Engineer: The surface my nanobody covers is a patch of helices and loops, part hydrophobic and part charged, on 2-dehydro-3-deoxy-6-phosphogalactonate aldolase from Pseudomonadota.

The target is: MKPELAARWRDALATLPLVAILRGLRPSEALAVGEMLVEAGFKVLEVPLNSPEPFESIRILAESLGKRAIVGAGTVLKVADVDTLASVGGEICISPNANPDVIRRAKSLGLISFPAFFTATEAFSAVDAGADALKLFPAELAGPKGLKALKAVLPKAMPVFPVGGVEPGNMTEYLEVGAAGFGIGSSVYKPGDTPEIVYGKAKAFTDAWAALANQSAIR

The starting nanobody is: QVQLQESGGGLVAAGGSLRLSCAASGNLADVATVGWYRQAPGKERELVASILFTGIAYYADSVKGRFTISRDNAKNTVYLAMASLKPEDTAVYYCAADESWSLEALRSPGRDYDYWGQGTQVTVSS

Analyst: All structures and outcomes here are computed, not measured. Numbering runs sequentially along each chain, with no antibody scheme. Each candidate is compared with the template, the best design so far.

Engineer: Does A57I+S100G+D114E gain or lose affinity?

Analyst: It gains predicted affinity and becomes the template. In CDR2, Ile57 extends a light contact with target Ala213 to Gln215 and Ser216. In CDR3, Gly100 now grazes target Lys156, while Glu114 gives up aspartate's salt bridge to that lysine. Binder Trp101 gains a hydrogen bond to the backbone of target Ala157. Glycine may help the loop settle, but no substitution can be credited individually.

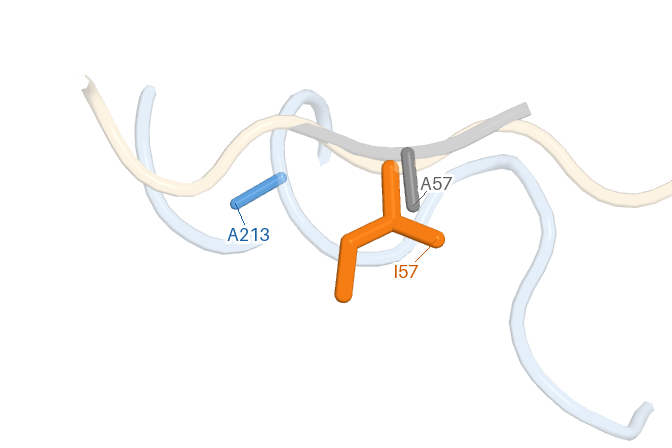
A57I beside target Ala213, with the old side chain gray, the new one orange and the target blue. Here and below, any dashes link polar atoms that lie close in one sampled model; the discussion ignores those that don't recur across predictions.

Engineer: Can I order F53Y+E104R+R111G without worrying about losing binding?

Analyst: Yes, predicted binding holds steady, and the template stays. Tyr53 keeps phenylalanine's packing against target Arg10, Leu13 and Ala14, adding a hydrogen bond to Arg10's backbone. Arg104 loses a backbone hydrogen bond with target Glu176 and turns a salt bridge with target Lys148 into a like-charge encounter. Binder position 111 has no stable contact either way. A gain and a loss may be cancelling.

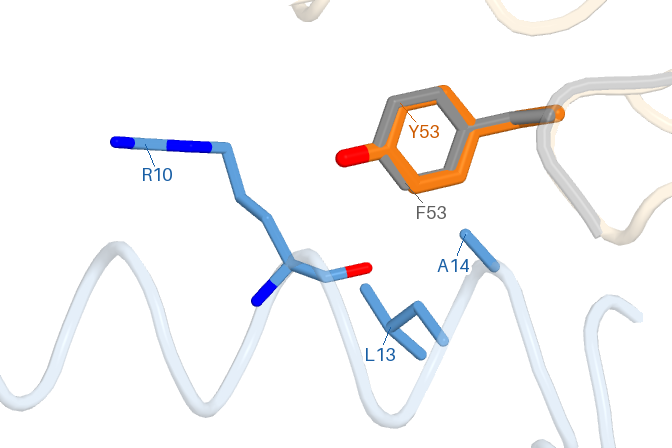
F53Y with target Arg10, Leu13 and Ala14.

Engineer: Does V31L leave binding intact?

Analyst: No, it impairs predicted binding. Neither side chain at this CDR1 position holds a target contact, though binder Glu104 loses its backbone hydrogen bond with target Glu176. The larger leucine may disturb the loops indirectly.

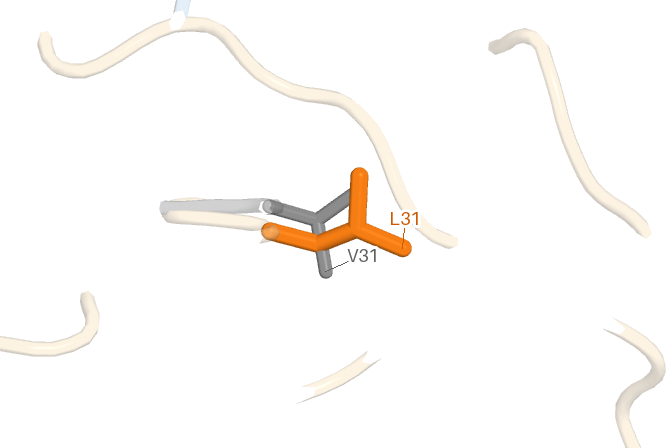
V31L, with no target residue near enough to draw.

Engineer: A colleague asks whether D30G+Y59W+L103E binds more poorly than the template. Your opinion?

Analyst: It is predicted to bind far more poorly. In the template, Asp30 and Tyr59 only brush target Ala157 and Ser216, respectively, while Leu103 rests against target Leu175 and Glu176 and shares a backbone hydrogen bond with Leu175. The candidate cannot be placed reliably, so its contacts are unknown. A new negative charge near target Glu176 is one plausible cause.

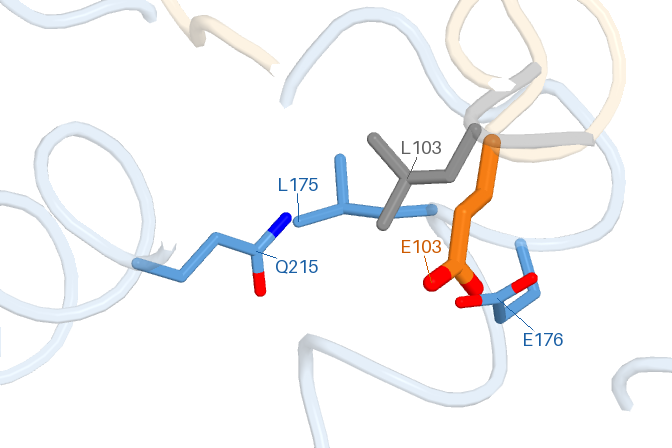
L103E laid onto the template's pose, with target Leu175, Glu176 and Gln215.

Engineer: If I drop Y59F from the panel, am I missing a better binder?

Analyst: No, its computed binding is about the same, so the template stands. Removing the hydroxyl ends a faint contact with target Ser216. Binder Glu104 also loses its backbone hydrogen bond, which suggests that this bond alone does not decide an outcome.

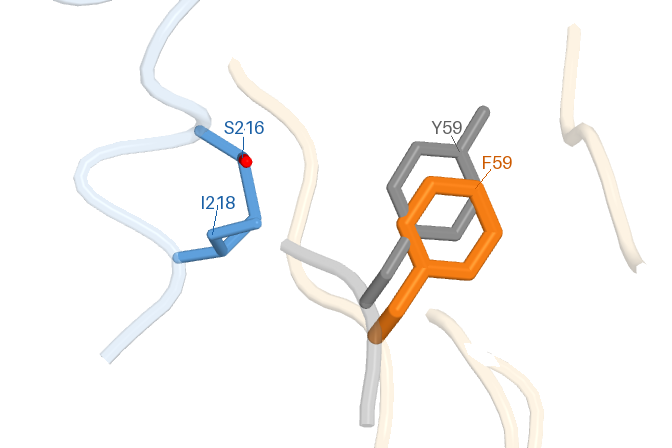
Y59F with target Ser216 and Ile218.

Engineer: Is binding lost with Y59R+E104N+D112I?

Analyst: Yes, predicted binding declines sharply. Asn104 packs against target Glu176 and hydrogen-bonds to its backbone, but the salt bridge to target Lys148 is gone. Arg59 trades a light touch on target Ser216 for a hydrogen bond to the backbone of Ala217, and Ile112 loses a slight contact with target Lys156. Binder Ser102 swaps packing on target Val177 for a bond to Glu176's backbone. The new hydrogen bonds apparently cannot make up for the altered charge and packing.

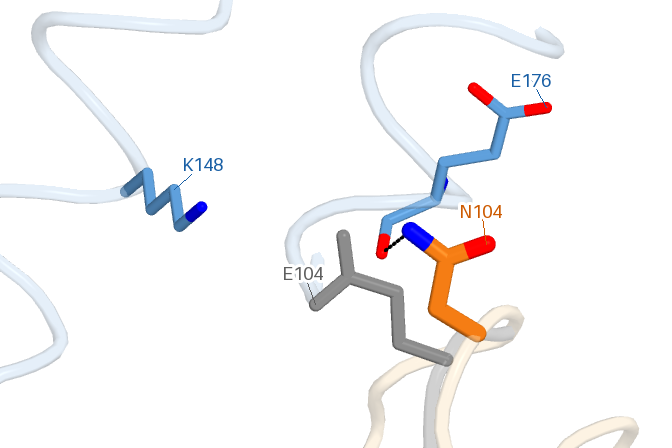
E104N with target Lys148 and Glu176.

Engineer: Explain whether F53I+Y59V+L103V gains or loses affinity.

Analyst: It loses a great deal of predicted affinity. Ile53 only skims target Leu13 and Ala14, where the ring packed, and Val59 still brushes target Ser216. Val103 contacts target Glu176 and Ile218 but lets go of Leu175. Binder Trp101 exchanges target Gly178 for Ala157, binder Ser102 leaves target Val177, and binder Glu104 loses its backbone bond. Beta-branched side chains may fit poorly at both 53 and 103.

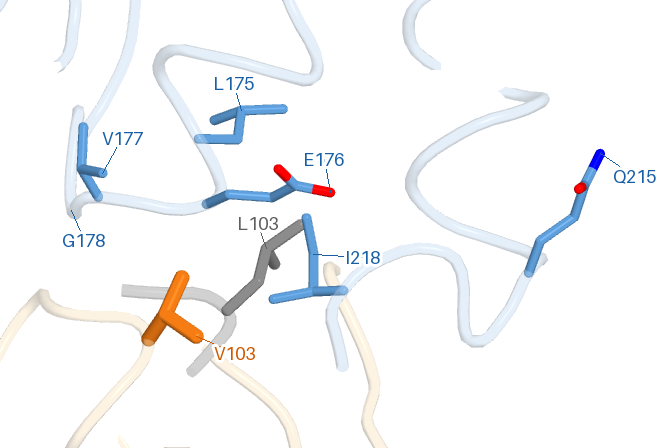
L103V with target Leu175, Glu176, Val177, Gly178, Gln215 and Ile218.

Engineer: Can I order F53D+T54I+E99Y and expect to keep binding?

Analyst: No, predicted binding drops steeply. In the template, Phe53 covers target Arg10, Leu13 and Ala14, Thr54 meets target Pro17 and Trp209, and Glu99 lies against target Lys156 and Ala157. No dependable arrangement emerges for the candidate. Burying aspartate against a largely hydrophobic patch could be costly, though the other substitutions may contribute.

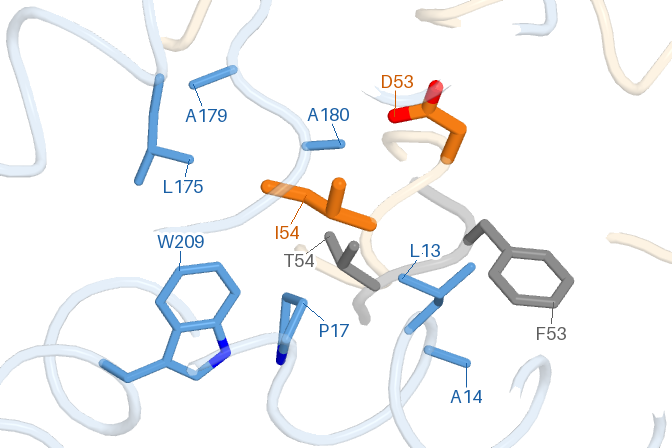
T54I and F53D with target residues including Leu13, Ala14, Pro17 and Trp209.

Engineer: Does Y59K leave binding intact?

Analyst: Yes, modelled binding is essentially untouched, and the template is unchanged. Lysine extends tyrosine's glancing contact with target Ser216 along to Arg219. Binder Ile56 picks up target Leu212, while binder Glu104 loses its backbone bond. Extra light contacts with the target's tail seem to offer little.

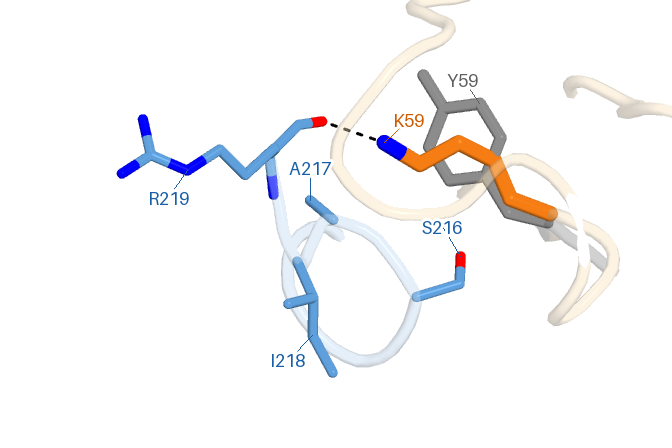
Y59K with target Ser216, Ala217, Ile218 and Arg219.

Engineer: My colleague wonders whether Y59Q+W101M+S102H is weaker or stronger than the template. What do you think?

Analyst: It is predicted to be far weaker. Besides changing the peripheral Tyr59, it removes Trp101, which lies against target Pro159, Gly178 and Ala180 and bonds to Ala157's backbone, and Ser102, which meets target Val177. The new complex is too uncertain to read. Methionine lacks the indole's flat face and hydrogen-bond donor, and histidine may crowd serine's place, but these effects cannot be separated.

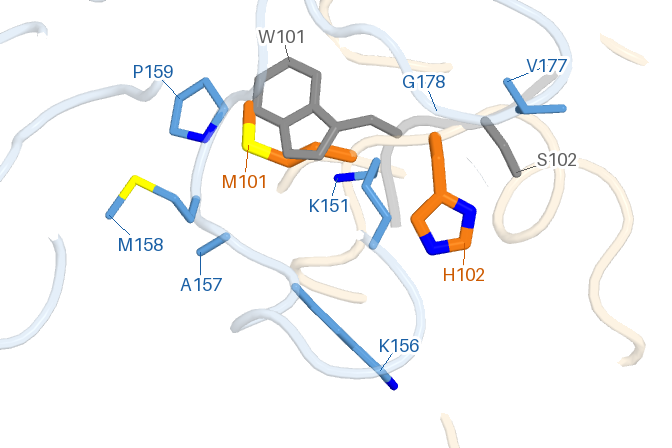
W101M and S102H with target residues including Ala157, Pro159, Val177 and Gly178.

Engineer: Would leaving out A32G+E104R+E114D mean missing a better binder?

Analyst: No, predicted binding declines. Asp114 restores the salt bridge to target Lys156, and binder Ile56 gains target Leu212. However, Arg104 gives up glutamate's bonds to target Lys148 and Glu176 and puts positive charge beside the lysine. Binder position 32 has no stable contact before or after. Since E104R also appears in a candidate that holds steady, it cannot simply take the blame.

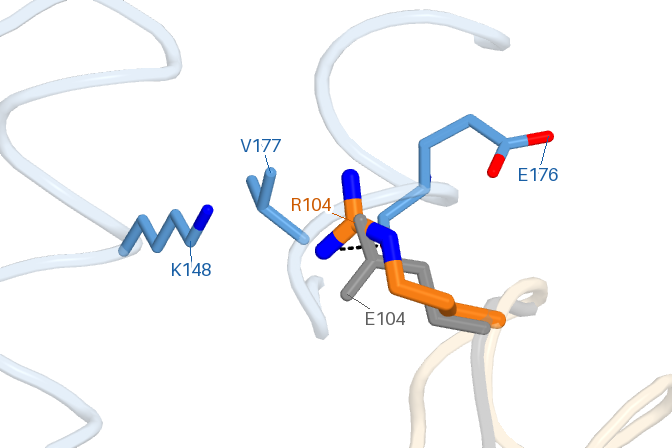
E104R with target Lys148, Glu176 and Val177.

Engineer: Is binding lost with A32G alone?

Analyst: Yes, computed binding falls greatly. This CDR1 position still holds no target contact, yet binder Trp101 loses target Gly178, and binder Glu104 loses both its backbone bond and its like-charge proximity to target Glu176. Alanine may support the loops' shape. The contacts do not clearly explain why the preceding combination suffers less.

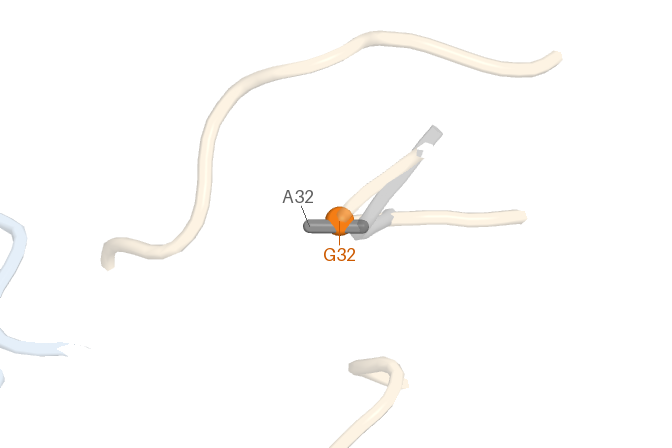
A32G, with no target residue close enough to show.

Engineer: Does F53I alone gain or lose affinity?

Analyst: It loses predicted affinity. Isoleucine leaves target Arg10 and merely grazes Leu13 and Ala14. Binder Thr54 also loses target Trp209, and binder Glu104 loses its salt bridge and backbone bond. Tyrosine preserves the local packing, so an aromatic ring here probably helps seat the nanobody.

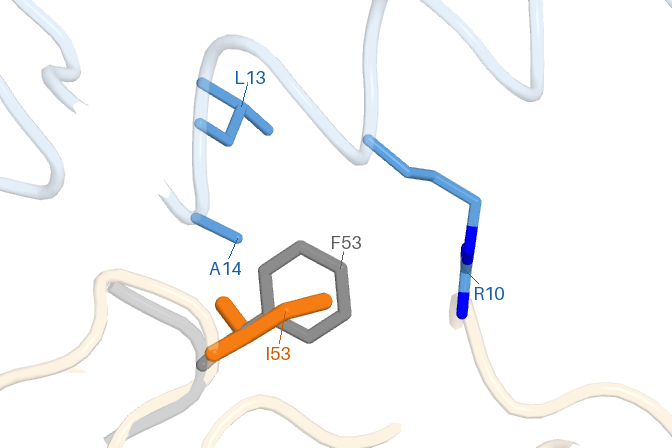
F53I with target Arg10, Leu13 and Ala14.

Engineer: Can I order A105L without worrying about losing binding?

Analyst: Yes, binding is expected to improve, and this becomes the template. Neither alanine nor leucine makes a lasting target contact, but binder Trp101 gains a hydrogen bond to the backbone of target Lys156. Leucine may steady CDR3 in a favorable shape.

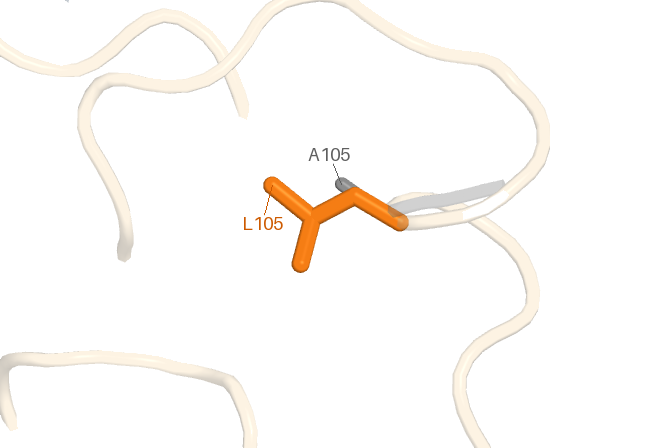
A105L, with no target residue near enough to draw.

Engineer: Does R107Y leave binding intact?

Analyst: No, it severely impairs predicted binding. Arginine's salt bridge to target Glu176 gives way to tyrosine packing against target Ala217 and Arg219. Binder Tyr58 and Lys64 gain contacts with target Ala217 and Ser216, respectively, while binder Trp101 and Glu104 lose their bonds to the backbones of target Lys156 and Glu176. Packing on the tail seems a poor exchange for that charge pair.

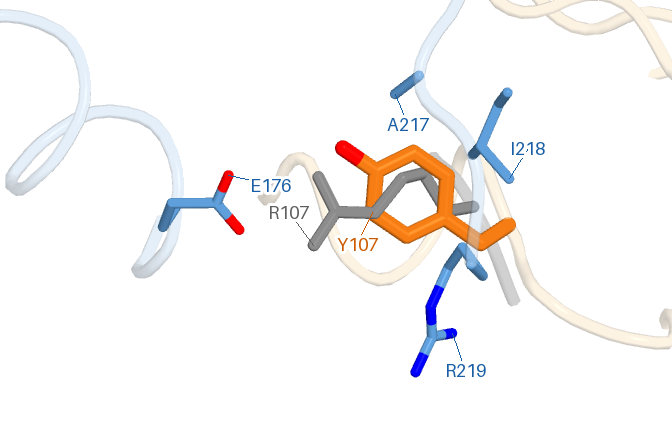
R107Y with target Glu176, Ala217, Ile218 and Arg219.

Engineer: Which design comes out best?

Analyst: The one carrying A57I+S100G+A105L+D114E, which has a confidently modelled interface and far better predicted binding than the start.

Its sequence is: QVQLQESGGGLVAAGGSLRLSCAASGNLADVATVGWYRQAPGKERELVASILFTGIIYYADSVKGRFTISRDNAKNTVYLAMASLKPEDTAVYYCAADEGWSLELLRSPGRDYEYWGQGTQVTVSS

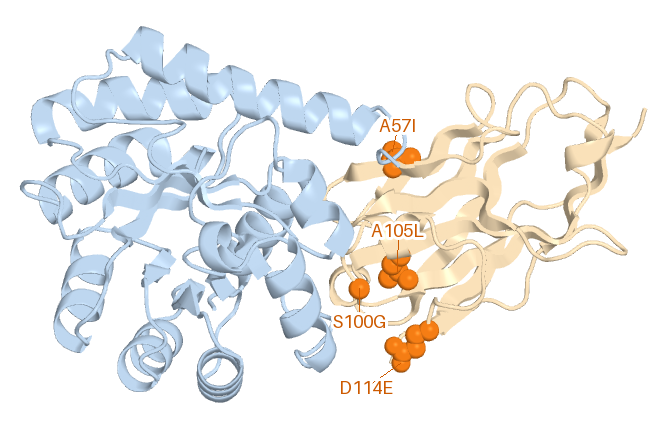
The whole final complex, with the target pale blue, the binder pale orange and side chains that differ from the start as orange spheres.

Engineer: What does this target want from a binder?

Analyst: In CDR2, the predictions favor an aromatic residue at 53 against target Arg10, Leu13 and Ala14, with Thr54 and Ile56 on target Trp209. In CDR3, they favor Trp101 over target Pro159, Gly178 and Ala180, a small Ser102 at target Val177, and Leu103 against target Leu175, though those three are only changed in combinations. Around this core, binder Asp98, Glu104 and Arg107 pair with the opposite charges of target Lys156, Lys148 and Glu176, with the clearest evidence for Arg107.

Away from direct contact, they favor binder Val31, Ala32 and Leu105, probably for loop support, while position 59 accepts tyrosine, phenylalanine or lysine. They argue against losing the ring at 53, putting leucine at 31 or glycine at 32, and trading the Arg107 salt bridge for contacts with the target's tail.